# Shaping a nanobody against an ABM domain-containing protein

The target is an ABM domain-containing protein from Pseudomonadota, or possibly one domain of it: MVYLQITLKVTNANRAVAAGVYEKYKAPFLNTIAGAKSKELLVRNEDVQVLHGFDSEANANAYLQSELFTADVVGGLKPLLDAVPDVRIYQVA

The starting nanobody, numbered sequentially rather than by an antibody scheme: QVQLVESGGGVVQPGRSLRLSCAASGFKLALDLMGWYRQAPGKQRELVASINGFLSRTNYADSVKGRFTISRDNSKNTMYLQMNSLKPEDTAVYYCAKYENLSSTEPDYWGQGTQVTVSS

The predicted pose of the binder on its target:
Amino acid sequence: MVYLQITLKVTNANRAVAAGVYEKYKAPFLNTIAGAKSKELLVRNEDVQVLHGFDSEANANAYLQSELFTADVVGGLKPLLDAVPDVRIYQVA
Amino acid sequence: QVQLVESGGGVVQPGRSLRLSCAASGFKLALDLMGWYRQAPGKQRELVASINGFLSRTNYADSVKGRFTISRDNSKNTMYLQMNSLKPEDTAVYYCAKYENLSSTEPDYWGQGTQVTVSS
Repeated sequence: MVYLQITLKVTNANRAVAAGVYEKYKAPFLNTIAGAKSKELLVRNEDVQVLHGFDSEANANAYLQSELFTADVVGGLKPLLDAVPDVRIYQVA
Repeated sequence: QVQLVESGGGVVQPGRSLRLSCAASGFKLALDLMGWYRQAPGKQRELVASINGFLSRTNYADSVKGRFTISRDNSKNTMYLQMNSLKPEDTAVYYCAKYENLSSTEPDYWGQGTQVTVSS
């Protein structure tokens, strides 16, 4: 079990649109991406984070190469971002 | 309007280093997929190195791993290729390239190229 964390700095004005991208692609992620186990949107004042659960690091990395991510998710998020996202993969101890 | 301008090419002896620059305008390269390609005389253009700006991930052709390093300075909107331990086989015109989307398999925008010649 691993977690893929994608942390985004999104202005308050763009928060609703960013949440919309997350909602639009949550079901496609869970239903079509190999090894996908969970997807959650975490929020705080400074940033937002999409937390993805995967059965393996190999499947998390494969998702980052998929059209769902590279075309659909990135296409929706890129106009909303002023800073480079923070992308990390953690193993569960 | 997307423009890519390469610089830093030249003639050097084997074993020496060069640093290529790609100044980008008309877009912010920080989030984009960018690449360095090269074309030697009589050969097809080949990928040397790429950087996925969104993920902050790099990729290298096997022939240059350990010798070449792709990097960027987002505040200058500039991409670099540090070329160490140059060999005669590295002689080529080097091109900066930009993909339209992260899902694109081929670059959509090219610079004019800068010549690198490695000879005794």

Every structure and every effect on binding described here is a computational prediction, not a measurement.

## The CDR2 loop

What happens with G53A, which adds a methyl group to a binder glycine that only grazes target V84? The design ranks far worse than the starting nanobody, which remains our template, the best design so far. The calculation finds no reliable binding pose. Glycine may allow a backbone turn or a close approach that a side chain hinders.

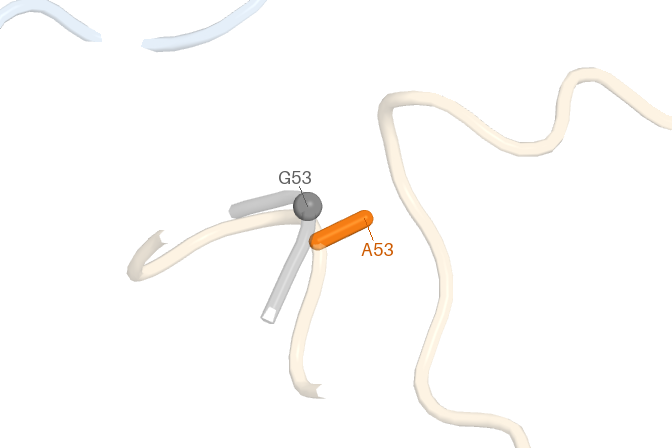
G53A, with the old residue gray and the new one orange; target residues, blue in the close-ups, are too distant to be drawn here. Each close-up shows one of several predicted models, with close polar atoms joined by dashes; some don't hold up in repeat predictions, and the text doesn't count them.

How does L55V fare, shortening a binder leucine that rests against target L64, F69 and V87? It ranks about the same, and the template keeps leucine. Valine still meets F69 and V87 but no longer reaches L64, so this hydrophobic patch appears to tolerate a smaller side chain.

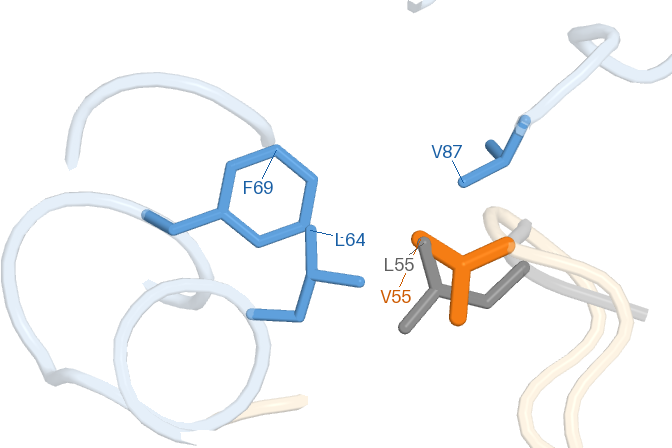
L55V beside target L64, F69 and V87.

What about G53I, which puts a large hydrophobic group where the binder's glycine skims target V84? The calculation strongly disfavors it and cannot place the nanobody with confidence. Since small and large replacements both fare badly, the loop probably depends on glycine's flexibility or tiny size, and G53 stays.

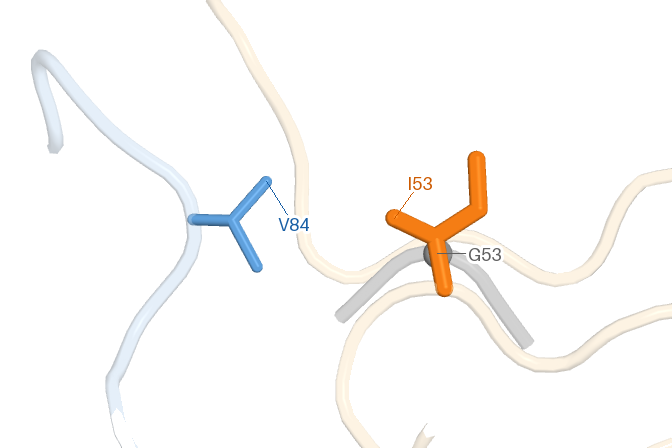
G53I with target V84.

## CDR1 and CDR3 along the target's helical surface

Binder D32 in CDR1 forms a salt bridge with target K78, so what does D32E do by carrying the same charge one carbon farther out? The modelled interface improves, and this design becomes the template. E32 pairs with the same lysine. Its extra reach may let the charges meet with less strain.

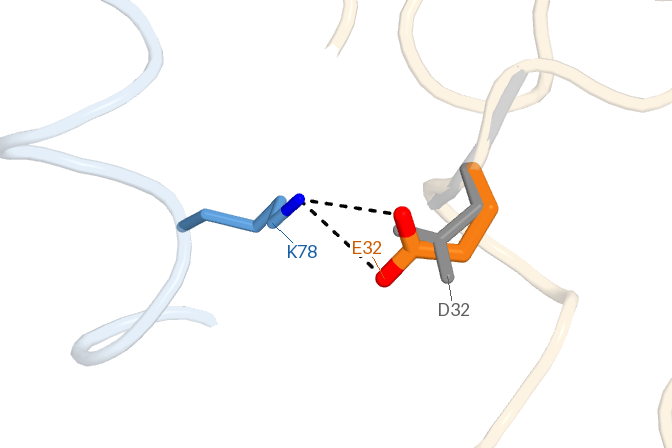
D32E facing target K78.

In CDR3, binder S103 lies against target T70 and A71; what follows from S103V? The mutation is predicted to diminish binding sharply and is dropped. No convincing pose emerges. Valine removes the hydroxyl and branches right next to the backbone, which may be awkward so close to the target helix.

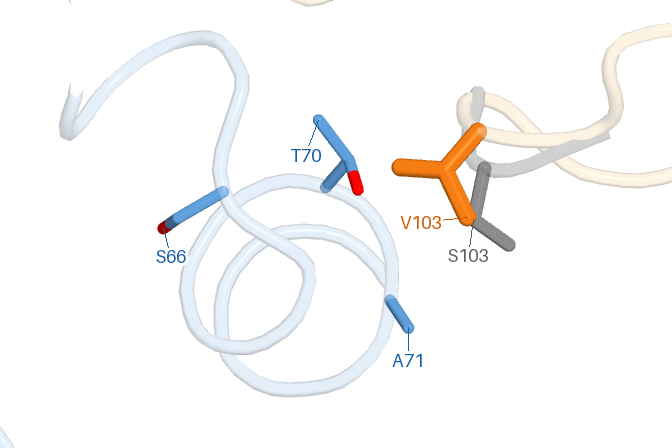
S103V, superimposed on the template's pose, with target S66, T70 and A71.

## Around the hydrophobic patch

Does shape matter at constant size, as when L55I rearranges the binder side chain touching target L64, F69 and V87? This design ranks better, so the template now carries both E32 and I55. Isoleucine keeps those partners, and neighboring binder F54 gains a contact with target L77. Valine also branches near the backbone but brings no gain, so the benefit plausibly comes from that branching combined with enough length to reach L64.

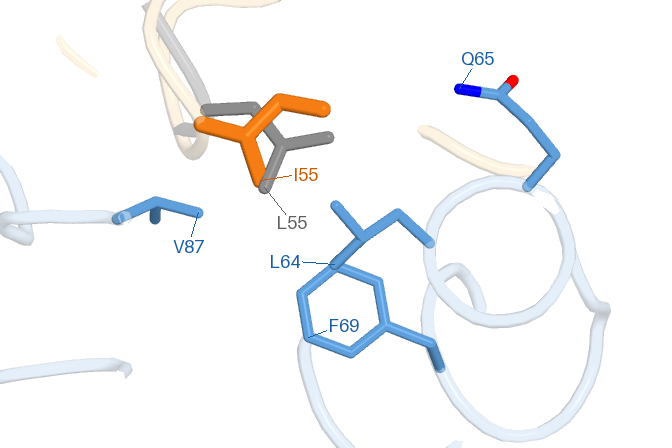
L55I among target L64, Q65, F69 and V87.

Binder F54 now nestles among target F69, V74, L77, L81 and P85. What if F54L trades its ring for an aliphatic side chain? The modelled interface deteriorates severely, leaving no dependable pose, and F54 is retained. Leucine is hydrophobic too, but it probably lacks the broad, flat surface needed to span this patch.

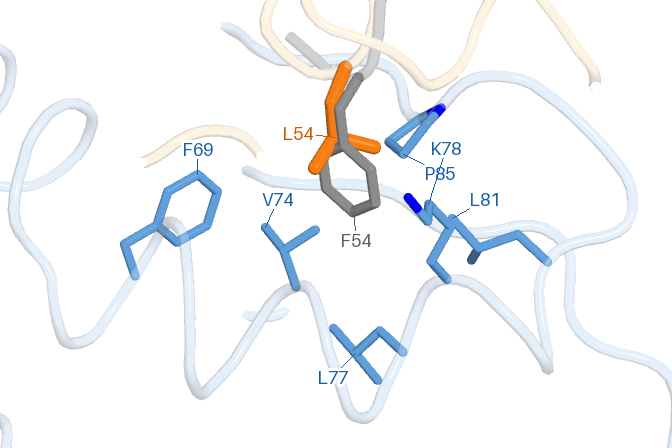
F54L with target F69, V74, L77, K78, L81 and P85.

What does a negative charge do in S56D, at a binder serine that only brushes target V84? The design ranks far worse and is set aside. Aspartate makes no lasting contact with the target. A charge near nonpolar surface may lose water without gaining a partner, or it may disturb the loop; the contacts alone do not settle this.

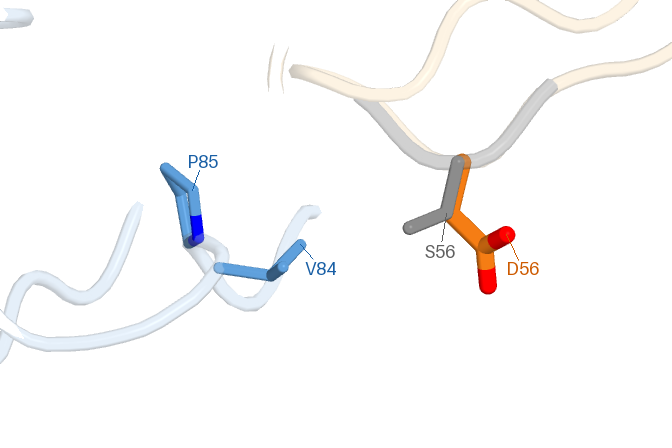
S56D near target V84 and P85.

In CDR1, binder L31 leans on target K78, L81 and V84. How is L31K, with its long chain and positive tip, received? It is heavily disfavored by the calculation, so leucine stays. The binding pose becomes uncertain, perhaps because the new charge would sit beside both hydrophobic residues and the like charge of target K78.

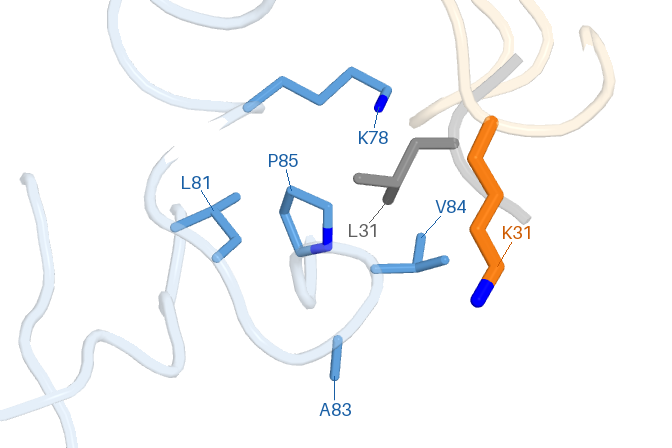
L31K with target K78, L81, A83, V84 and P85.

And F54Y, which keeps the binder's ring amid target F69, V74, L77, L81 and P85 but adds a hydroxyl? It is predicted to diminish binding greatly, and the template is unchanged. No trustworthy pose is found. The hydroxyl may crowd the patch or be buried without a hydrogen-bond partner. Together with F54L, this suggests a need for both aromatic shape and a nonpolar tip.

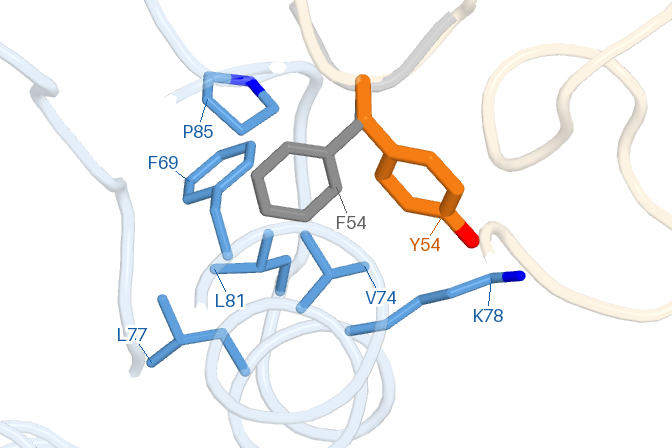
F54Y, overlaid on the template's pose, with target F69, V74, L77, K78, L81 and P85.

## The polar contacts and CDR3

What happens when E32Q swaps the binder glutamate paired with target K78 for a neutral amide of similar size? The design ranks far below the template, which keeps E32. The nanobody can no longer be positioned reliably. Glutamine has glutamate's length and can still form hydrogen bonds, so the likeliest missing ingredient is the negative charge that aspartate and glutamate share.

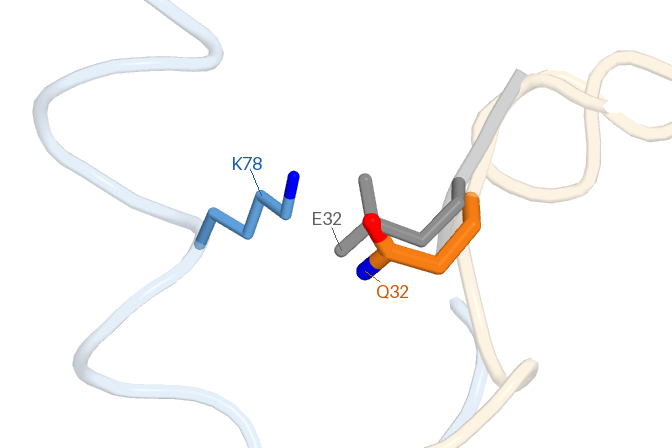
E32Q, placed on the template's pose, with target K78.

Binder L102 in CDR3 covers target T70 and V74. How does a larger, aromatic side chain do there, in L102Y? The modelled interface deteriorates markedly, and the mutation is not kept. Tyrosine touches the same residues, but binder S103 loses its contact with target T70. The ring may push the neighboring part of the loop away from the helix.

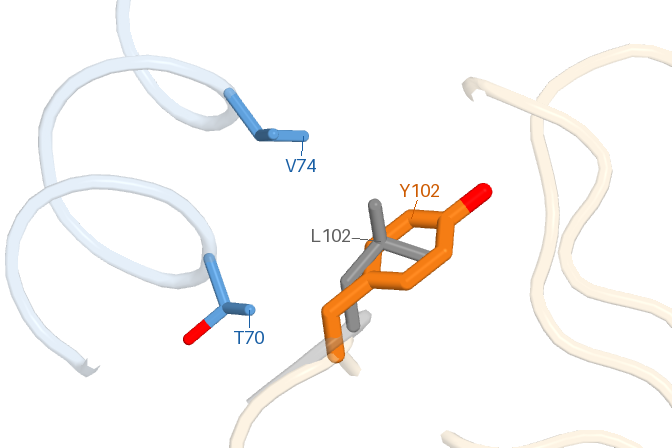
L102Y against target T70 and V74.

Back in CDR2, binder R57 forms a hydrogen bond with target N61. What comes of making it hydrophobic with R57F? The calculation strongly disfavors the design, so arginine remains. There is no credible pose to inspect, but phenylalanine cannot reproduce that hydrogen bond, and its rigid ring may also fit poorly.

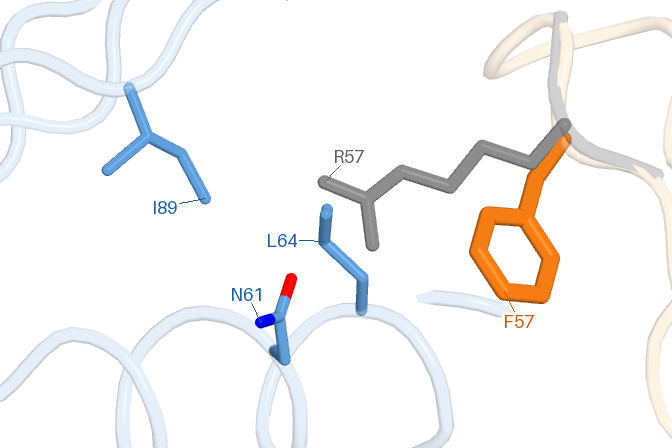
R57F with target N61, L64 and I89.

What about S103Y, which keeps a hydroxyl but adds a ring where the binder's serine meets target T70 and A71? It ranks much worse and is discarded. Tyrosine still touches both residues, yet binder F54 loses target L77. A bulky group in CDR3 may shift the whole nanobody enough to loosen packing in another loop.

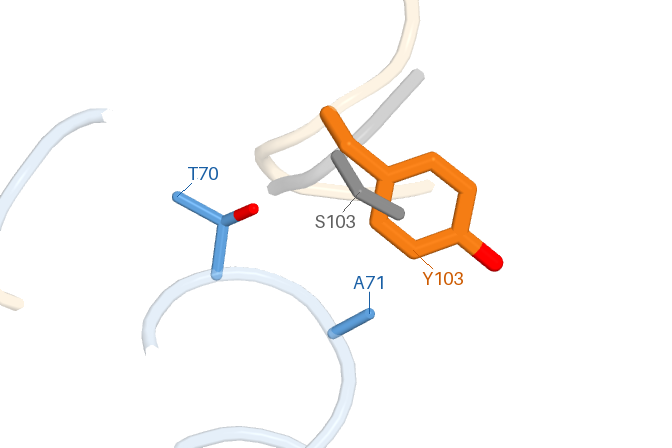
S103Y beside target T70 and A71.

How does the compact valine of R57V compare with the binder arginine that bonds to target N61? It is predicted to diminish binding substantially, and the template again keeps R57. Valine finds no stable partner on the target. With both a large and a small hydrophobic replacement disfavored, arginine's long reach and polar end appear to be what count.

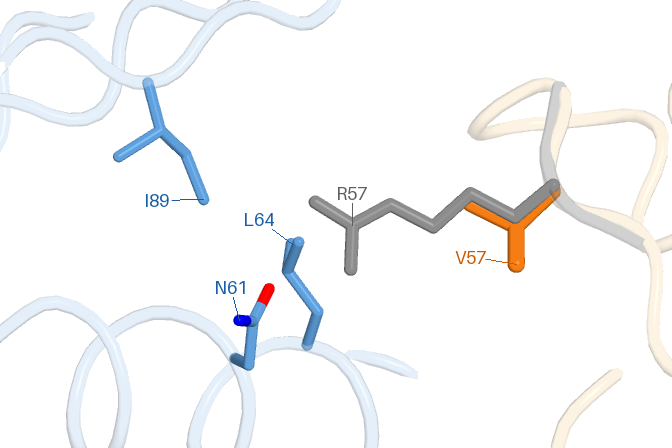
R57V near target N61, L64 and I89.

What does S103H do, setting a polar, five-membered ring where the binder's serine contacts target T70 and A71? The ranking is essentially unchanged, and the template keeps serine. Histidine touches A71 but not T70. Size alone therefore cannot explain this position: histidine may be tolerated because it is polar, shorter than tyrosine and free of valine's early branch, though the contacts do not establish why.

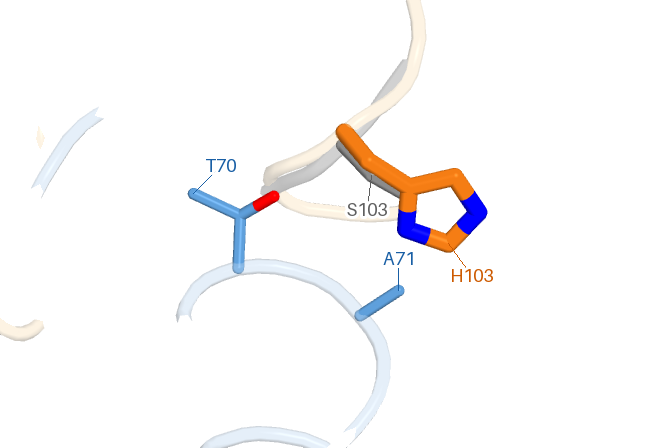
S103H with target T70 and A71.

## The whole interface

The best design overall carries D32E and L55I. It ranks better than the starting nanobody, and its interface is predicted with moderate confidence.

Its sequence is: QVQLVESGGGVVQPGRSLRLSCAASGFKLALELMGWYRQAPGKQRELVASINGFISRTNYADSVKGRFTISRDNSKNTMYLQMNSLKPEDTAVYYCAKYENLSSTEPDYWGQGTQVTVSS

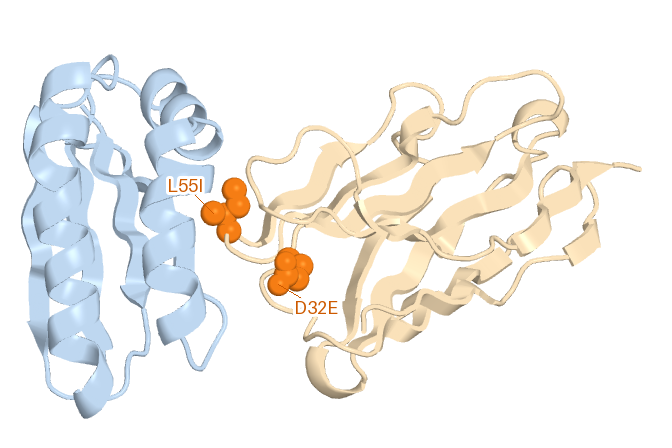
The final complex, with the target pale blue, the binder pale orange and the side chains from D32E and L55I as orange spheres.

So what does this target want from a binder? The predictions favor closely fitted hydrophobic side chains. Phenylalanine at binder position 54 spans target F69, V74, L77, L81 and P85, while isoleucine at 55 meets target L64, F69 and V87. Binder leucines complete the packing, L31 against target K78, L81 and V84, and L102 against target T70 and V74.

Around that core, they favor a negative charge at binder position 32, preferably glutamate, for target K78, and arginine at 57 for target N61. Binder positions 53 and 56 do best as glycine and serine among the residues tried, although both have little contact with the target. Position 103 accepts serine or histidine.

On the binder, the calculation argues against adding a side chain at 53, lysine at 31, aspartate at 56, a neutral residue at 32 and hydrophobic replacements at 57. It also disfavors leucine at 54, valine at 103, and tyrosine at 54, 102 or 103. The predicted gains come from small adjustments of reach and shape that preserve the chemistry of an existing contact.